Changing a minibinder against a bacterial SRPBCC family protein

The target is a bacterial SRPBCC family protein, with this sequence: MFAIGFKKKLEASYSIGEKVYKGRVNQHQALIKKEPEEVCRILVDPEQIKRWCPVEQISVEIVTPGEFRVGTRSHFRLNFRIQPEWDSEVIHLERNRQIISEFLNGIFEGGIEIWDLKRVEFGTEVTHTLVYQIKRMIYRIGWFLLGGEKKHNELTELALLRLKSLLEGTSS

The starting design is a 73-residue minibinder: SPNLSREEIEAKQPALIAKIRRKIREIANGDPDDISDLRVELFELFLELDELNEMLAEFGGPSSVDMEDILRA

The predicted pose of the binder on its target:
Amino acid sequence: MFAIGFKKKLEASYSIGEKVYKGRVNQHQALIKKEPEEVCRILVDPEQIKRWCPVEQISVEIVTPGEFRVGTRSHFRLNFRIQPEWDSEVIHLERNRQIISEFLNGIFEGGIEIWDLKRVEFGTEVTHTLVYQIKRMIYRIGWFLLGGEKKHNELTELALLRLKSLLEGTSS
Amino acid sequence: SPNLSREEIEAKQPALIAKIRRKIREIANGDPDDISDLRVELFELFLELDELNEMLAEFGGPSSVDMEDILRA
Repeated sequence: MFAIGFKKKLEASYSIGEKVYKGRVNQHQALIKKEPEEVCRILVDPEQIKRWCPVEQISVEIVTPGEFRVGTRSHFRLNFRIQPEWDSEVIHLERNRQIISEFLNGIFEGGIEIWDLKRVEFGTEVTHTLVYQIKRMIYRIGWFLLGGEKKHNELTELALLRLKSLLEGTSS
Repeated sequence: SPNLSREEIEAKQPALIAKIRRKIREIANGDPDDISDLRVELFELFLELDELNEMLAEFGGPSSVDMEDILRA
């Protein structure tokens, strides 16, 4: 069984169309022994999200009806003592290869989430990248006091492990 | 809070800032086993202060309390 990888860069810039997204970079990888088409199908399916996202800690819902597309919105809520909520919107979609969403509000407002699916010899190398700046002082205080980076890493690693288990048919 | 005046909001700030400063000292002197809970409590106090600052901003003046300054003290 492959271990879930963790990579972190201090800062980077990403260009998508005419917009440039700058910020700190948080990145995780997993090898999933399924084709990119199978991985993508699960990632974009509103009915499957609860099976791989750690819903006991974070609720994620695709709220735009219809086929997953540029403009599709998702809603997030942390399920802790403090329950912040926020939204994202898909801004770039290359089916079975890359999904990019922009955070519309909340702690990562103006940042992006990138799913990359790379076909490799024994399946798909899935990379999840967060590019962010925390602009509001209250959110920076919360991030610092509550160990936001560590919590984000733990949730992302758990989600990737559950996604792998769901797709490969192992115990989650 | 609903419909507090500027004066009522400003009157709440000194006690809240004092609570924040006490919590910061409690964390600095605290048992490692308790620090996680104390940090959540501190953040909740900062959330209250942020709410007061947002209400003051609705009156069209500068925000009266800088959270970064409190952390430095």

All structures and effects on binding described here are computed, and none has been measured.

What does L42Y, in the binder's second helix, do to the starting design?

Prediction: It diminishes binding greatly. Leu42 rests against the target's Leu145, but with tyrosine the complex can no longer be modelled with confidence. The larger, polar-tipped ring may fit poorly there. The starting design remains the reference.

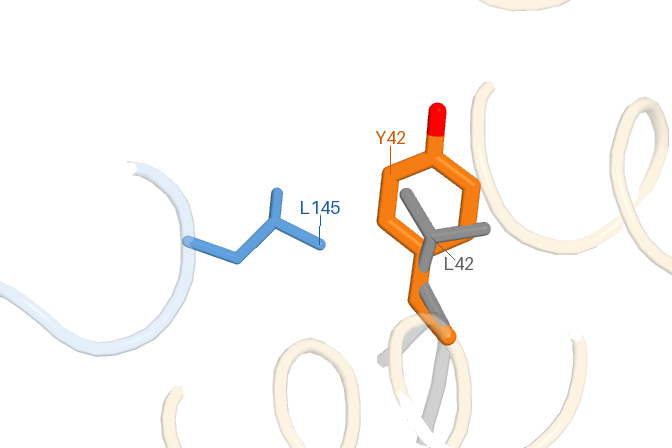
L42Y beside the target's Leu145, with the old side chain in gray, the new one in orange and the target in blue. These views use one predicted model apiece and draw its polar contacts as dashes; the discussion ignores those that don't recur across predictions.

How do E41D and F43Y fare together in the same helix?

Prediction: The candidate binds more tightly. Glu41 has no lasting contact with the target, whereas the shorter Asp41 forms a salt bridge with its Arg81. Tyr43 keeps the phenylalanine's contacts with the target's Ile82, Ile138, Ile141, Gly142 and Leu146, adds Leu145, and hydrogen-bonds to the backbone of Ile138. Tyrosine seems suited to a greasy site with a backbone partner for its hydroxyl, though either change could account for the gain. Both are carried into the new reference.

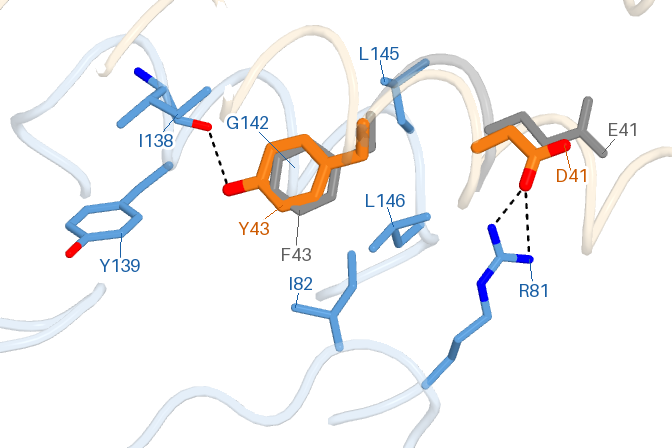
F43Y and E41D with target residues including Arg81, Ile82, Ile138 and Leu145.

What about D37P with E54R, both in the second helix?

Prediction: Binding is essentially unchanged. Binder position 37 only grazes the target's Arg81, as aspartate or proline. Reversing the charge at 54 removes a salt bridge with the target's Arg136, which suggests that this bridge is dispensable. Neither change is kept.

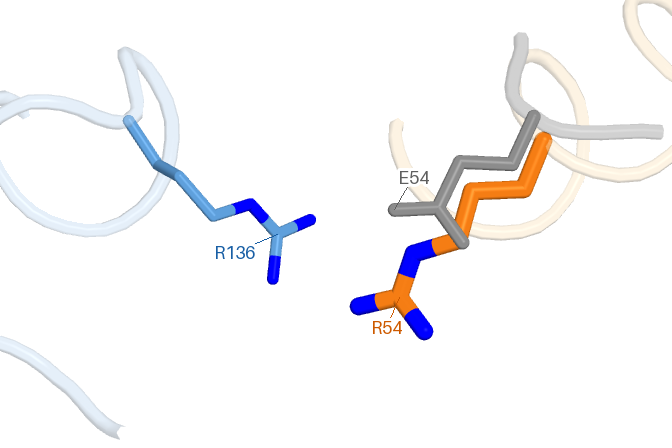
E54R near the target's Arg136.

What happens with E44D, which shortens an acidic side chain in the second helix?

Prediction: This candidate binds more weakly. Glu44 both pairs with the target's Arg81 and leans on its Ile82. Aspartate keeps the salt bridge but loses Ile82, so glutamate's extra carbon probably supplies useful packing. Glu44 stays.

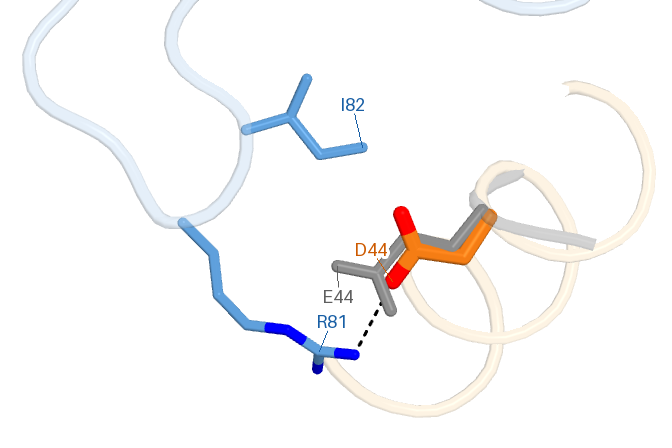
E44D with the target's Arg81 and Ile82.

How does L71F, in the third helix, compare?

Prediction: It binds about as well as the reference. Leucine and phenylalanine both lie against the target's Ile141, and the ring finds no new partner. Leu71 is retained.

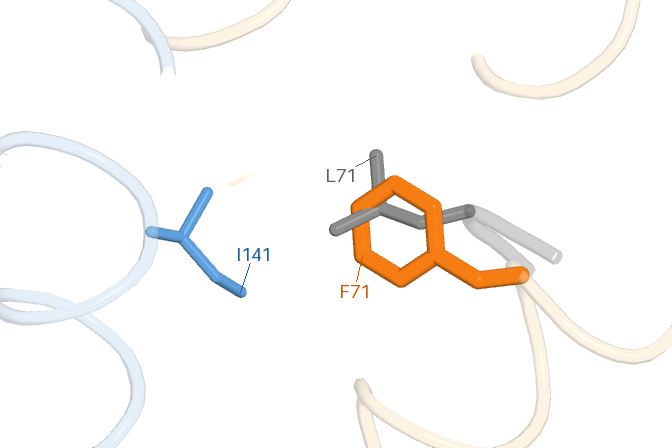
L71F next to the target's Ile141.

What is the effect of R39Y in the second helix?

Prediction: Binding is sharply diminished. The binder's Arg39 hydrogen-bonds to the backbone of the target's Leu145, near the end of a helix, where exposed carbonyls typically welcome a positive donor. The tyrosine version yields no reliable bound structure, perhaps because a rigid ring cannot follow arginine's path. It is discarded.

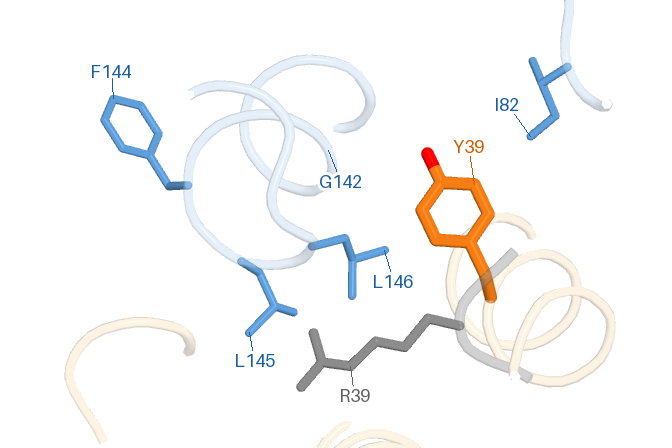
R39Y with target residues including Phe144, Leu145 and Leu146.

What comes of combining D50N in the second helix with L71H in the third?

Prediction: There is no clear shift in binding. Asn50 still touches the target's Ile138 but gives up aspartate's salt bridge with Arg136, and His71 loses leucine's contact with Ile141. Both lost contacts appear to be secondary. The reference stands.

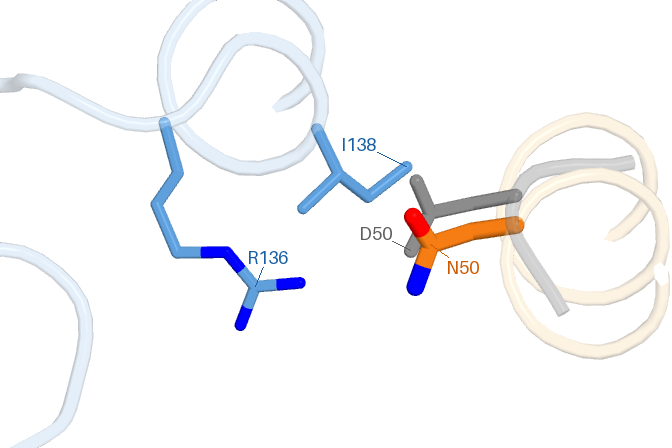
D50N with the target's Arg136 and Ile138.

How does the second helix respond to Y43A and F46L?

Prediction: The candidate binds far more weakly. In the reference, Tyr43 spans the target's hydrophobic patch from Ile82 to Leu146, and Phe46 covers Ile141. With both rings gone, the binder has no dependable placement on the target. Losing the broad tyrosine contact is a likely cause, but the pair cannot separate the two effects. Both rings stay.

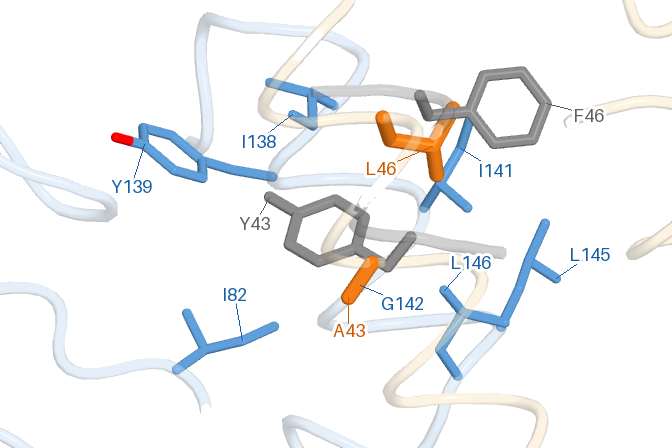
Y43A and F46L facing target residues including Ile82, Ile138, Ile141 and Leu145.

What does R39A do?

Prediction: It diminishes binding. The binder's Ala39 cannot make arginine's hydrogen bond to the backbone of the target's Leu145, and it only brushes Leu145 and Leu146. A methyl group may simply be too little for this site, and the change is dropped.

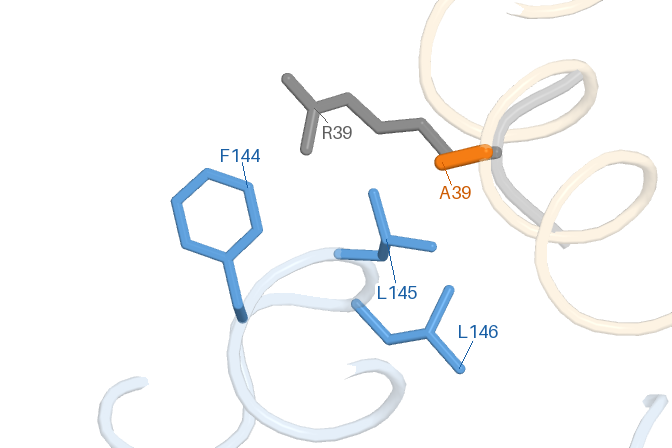
R39A near the target's Phe144, Leu145 and Leu146.

And R39K together with E68M, in the third helix?

Prediction: Binding holds roughly level. Lys39 lies against the target's Leu145 without the backbone hydrogen bond, while the binder's Tyr43 loses touch with that leucine. Met68 settles on the target's Met137, which Glu68 only skims in the reference. Gains and losses may cancel, or lysine may be a fair substitute for arginine. Neither is adopted.

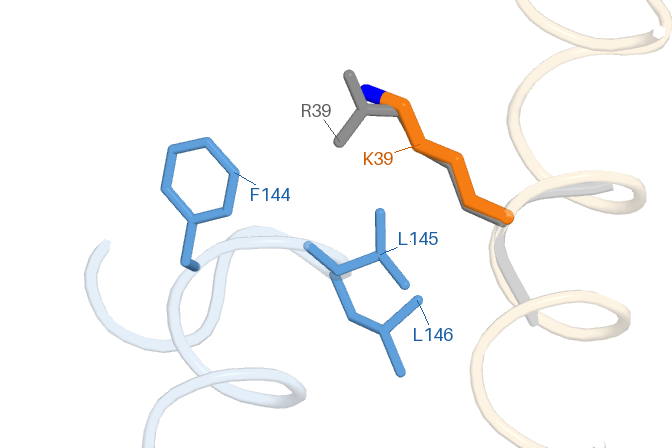
R39K alongside the target's Phe144, Leu145 and Leu146.

What follows from R22A in the first helix?

Prediction: Binding stays much the same. Neither arginine nor alanine at this binder position makes a persistent contact with the target, which fits the neutral result. Arg22 remains.

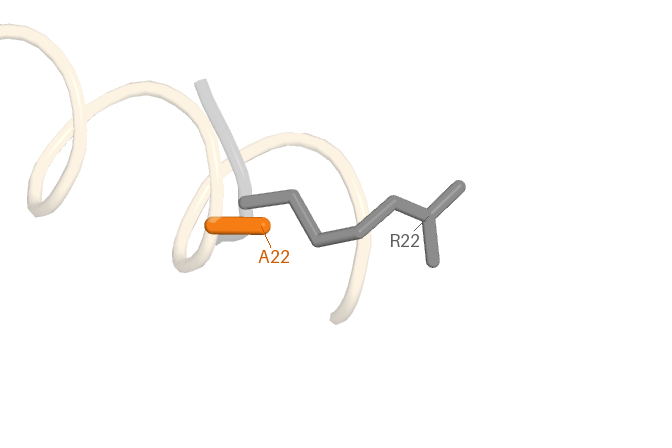
R22A, with no target residue close enough to draw.

How does R39I perform?

Prediction: It binds much more weakly than the reference. The binder's Ile39 sits against the target's Leu145 but lacks the backbone hydrogen bond. Lysine lacks it too, so that loss is unlikely to be the whole explanation. Isoleucine branches right beside the backbone, which may suit this helical position poorly. Arg39 is kept.

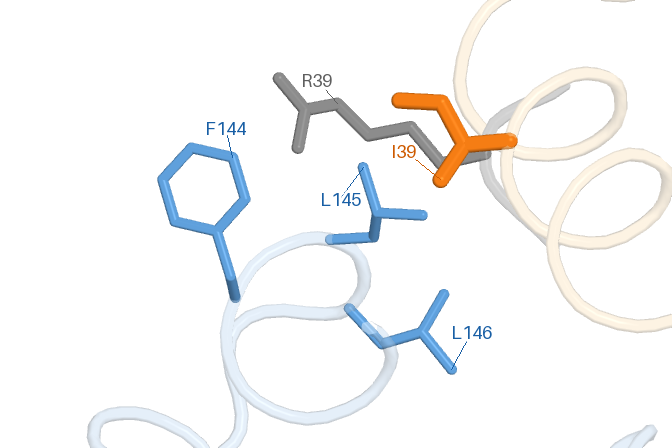
R39I with the target's Phe144, Leu145 and Leu146.

What about I24K in the first helix?

Prediction: It boosts binding. Neither Ile24 nor Lys24 has a stable contact with the target, so the contacts do not explain the gain. An indirect effect on the binder's fold or charge is possible. This candidate becomes the reference, carrying I24K along with E41D and F43Y.

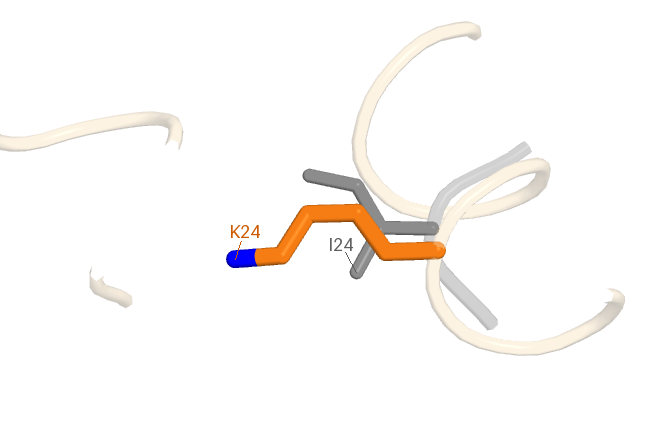
I24K, with no target residue near enough to be shown.

How does L42Y fare when paired with F46L in this reference?

Prediction: Binding is diminished. Tyr42 does rest on the target's Leu145 this time, as leucine does, but Leu46 only grazes Ile138 and Ile141, where phenylalanine sits firmly on Ile141. Elsewhere, the binder's Leu47 picks up the target's Ile82 and its Met67 loses Ile138. Thinner packing at 46 could contribute, although L42Y is unfavorable alone in the starting design. Both changes are set aside.

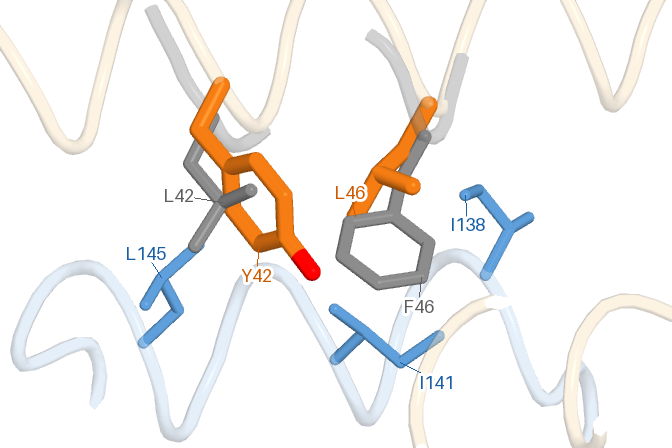
F46L and L42Y with the target's Ile138, Ile141 and Leu145.

What do V40I and D50T, both in the second helix, do together?

Prediction: They give a weaker binder. Ile40 meets the target's Arg81 and Ile82 just as valine does. Thr50 loses the salt bridge with Arg136 and is barely in reach of that residue or Ile138. The binder's Asp37 gains a bridge to Arg81, but its Tyr43 loses Leu145 and its Met67 loses Ile138. Since the candidate with Asn50 holds level without the Arg136 bridge, poorer packing is a more plausible cause, though neither change is isolated. The reference is unchanged.

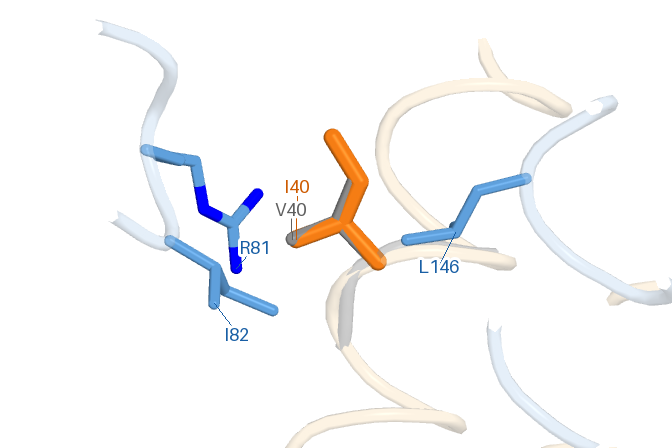
V40I with the target's Arg81, Ile82 and Leu146.

What is the result of A73S, at the binder's C-terminus?

Prediction: It makes no real difference to binding. This loop position has no regular contact with the target as either residue. A salt bridge appears between the binder's Asp37 and the target's Arg81, without evident benefit. Ala73 stays.

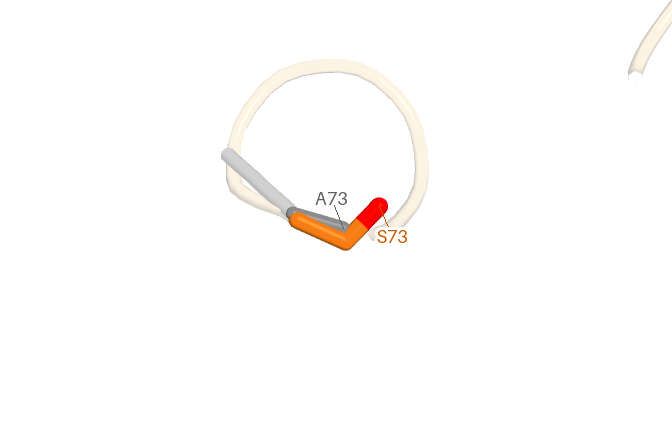
A73S, with the old binder laid onto the new pose and no target residue close enough to draw.

Where does R39L leave the design?

Prediction: Binding is comparable to the reference. The binder's Leu39 gives up the backbone hydrogen bond and only skims the target's Leu145 and Leu146, while Asp37 again pairs with the target's Arg81. Alanine makes similarly faint contacts yet fares worse, so contacts at 39 do not explain the difference. Arginine, lysine and leucine all have some length and no branch beside the backbone, which may be what this position prefers. The change is not kept.

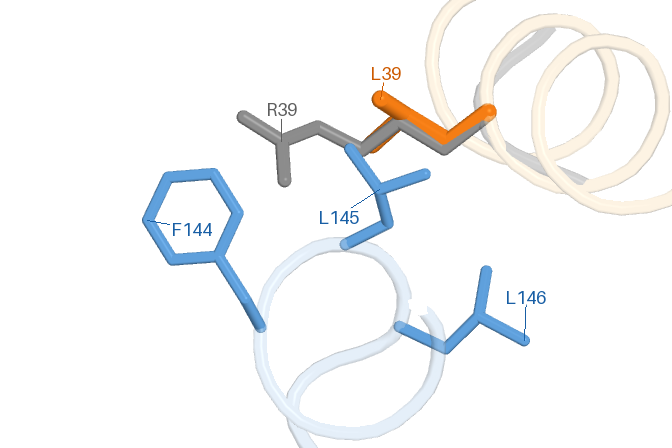
R39L beside the target's Phe144, Leu145 and Leu146.

What happens with D50Y and E68W?

Prediction: The pair diminishes binding. Tyr50 stays on the target's Ile138 and replaces the salt bridge to Arg136 with a hydrogen bond, while the binder's Glu54 also loses its bridge to Arg136. Trp68 extends glutamate's contact with Met137 to the target's Ile141 and Phe144. Losing both bridges may outweigh the added packing, or either ring may fit awkwardly. Neither is carried forward.

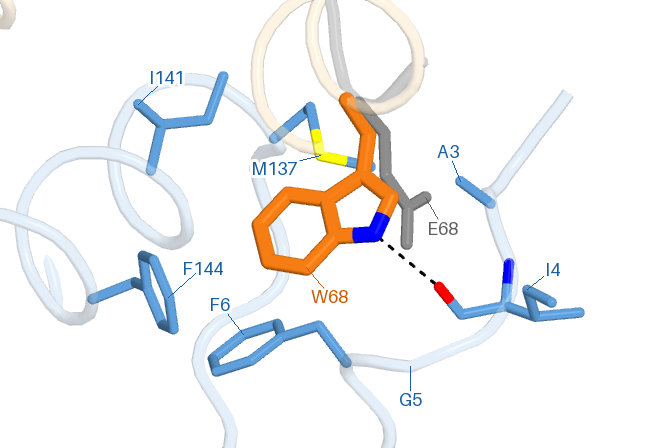
E68W, with the old binder laid onto the new pose, among target residues including Phe6, Met137, Ile141 and Phe144.

The best design carries I24K, E41D and F43Y, and is predicted to bind far more tightly than the start, with a confidently modelled interface. Its sequence is: SPNLSREEIEAKQPALIAKIRRKKREIANGDPDDISDLRVDLYELFLELDELNEMLAEFGGPSSVDMEDILRA

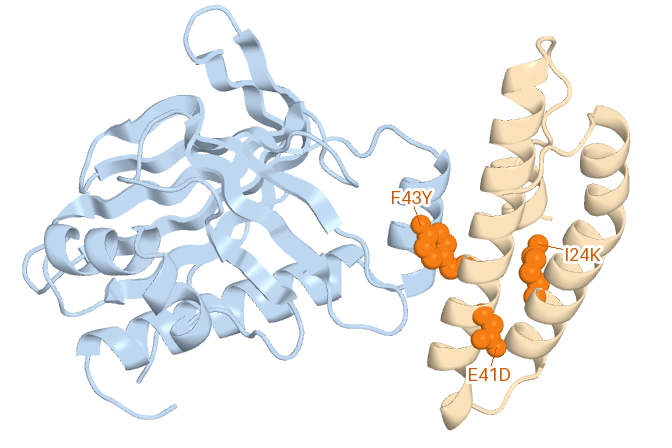
The final complex, with the target in pale blue, the binder in pale orange and side chains that differ from the start as orange spheres.

The predictions favor a binder that covers the target's hydrophobic helical surface at Ile138, Ile141, Gly142, Leu145 and Leu146, along with the loop residue Ile82. The binder's second helix does most of this. They favor an aromatic residue at 43, where tyrosine also hydrogen-bonds to the target's backbone, flanked by Leu42 and Phe46. Val40, Leu47 and the third helix's Met67 complete the nonpolar packing, while position 71 is more forgiving.

Around that patch, the predictions favor acidic side chains facing the target's arginines. Asp41 and Glu44 pair with Arg81, with glutamate's length also reaching Ile82. Asp50 and Glu54 pair with Arg136, and either bridge appears expendable while the other remains. Binder position 39 does well with arginine and accepts leucine or, alongside E68M, lysine. Away from the interface, lysine is favored over isoleucine at 24.

On the same computed evidence, the things to avoid in the binder are tyrosine, isoleucine or alanine at 39, tyrosine at 42, aspartate at 44, and removing the rings at 43 and 46 together. The pairs V40I with D50T and D50Y with E68W are also disfavored, the latter despite covering more of the target.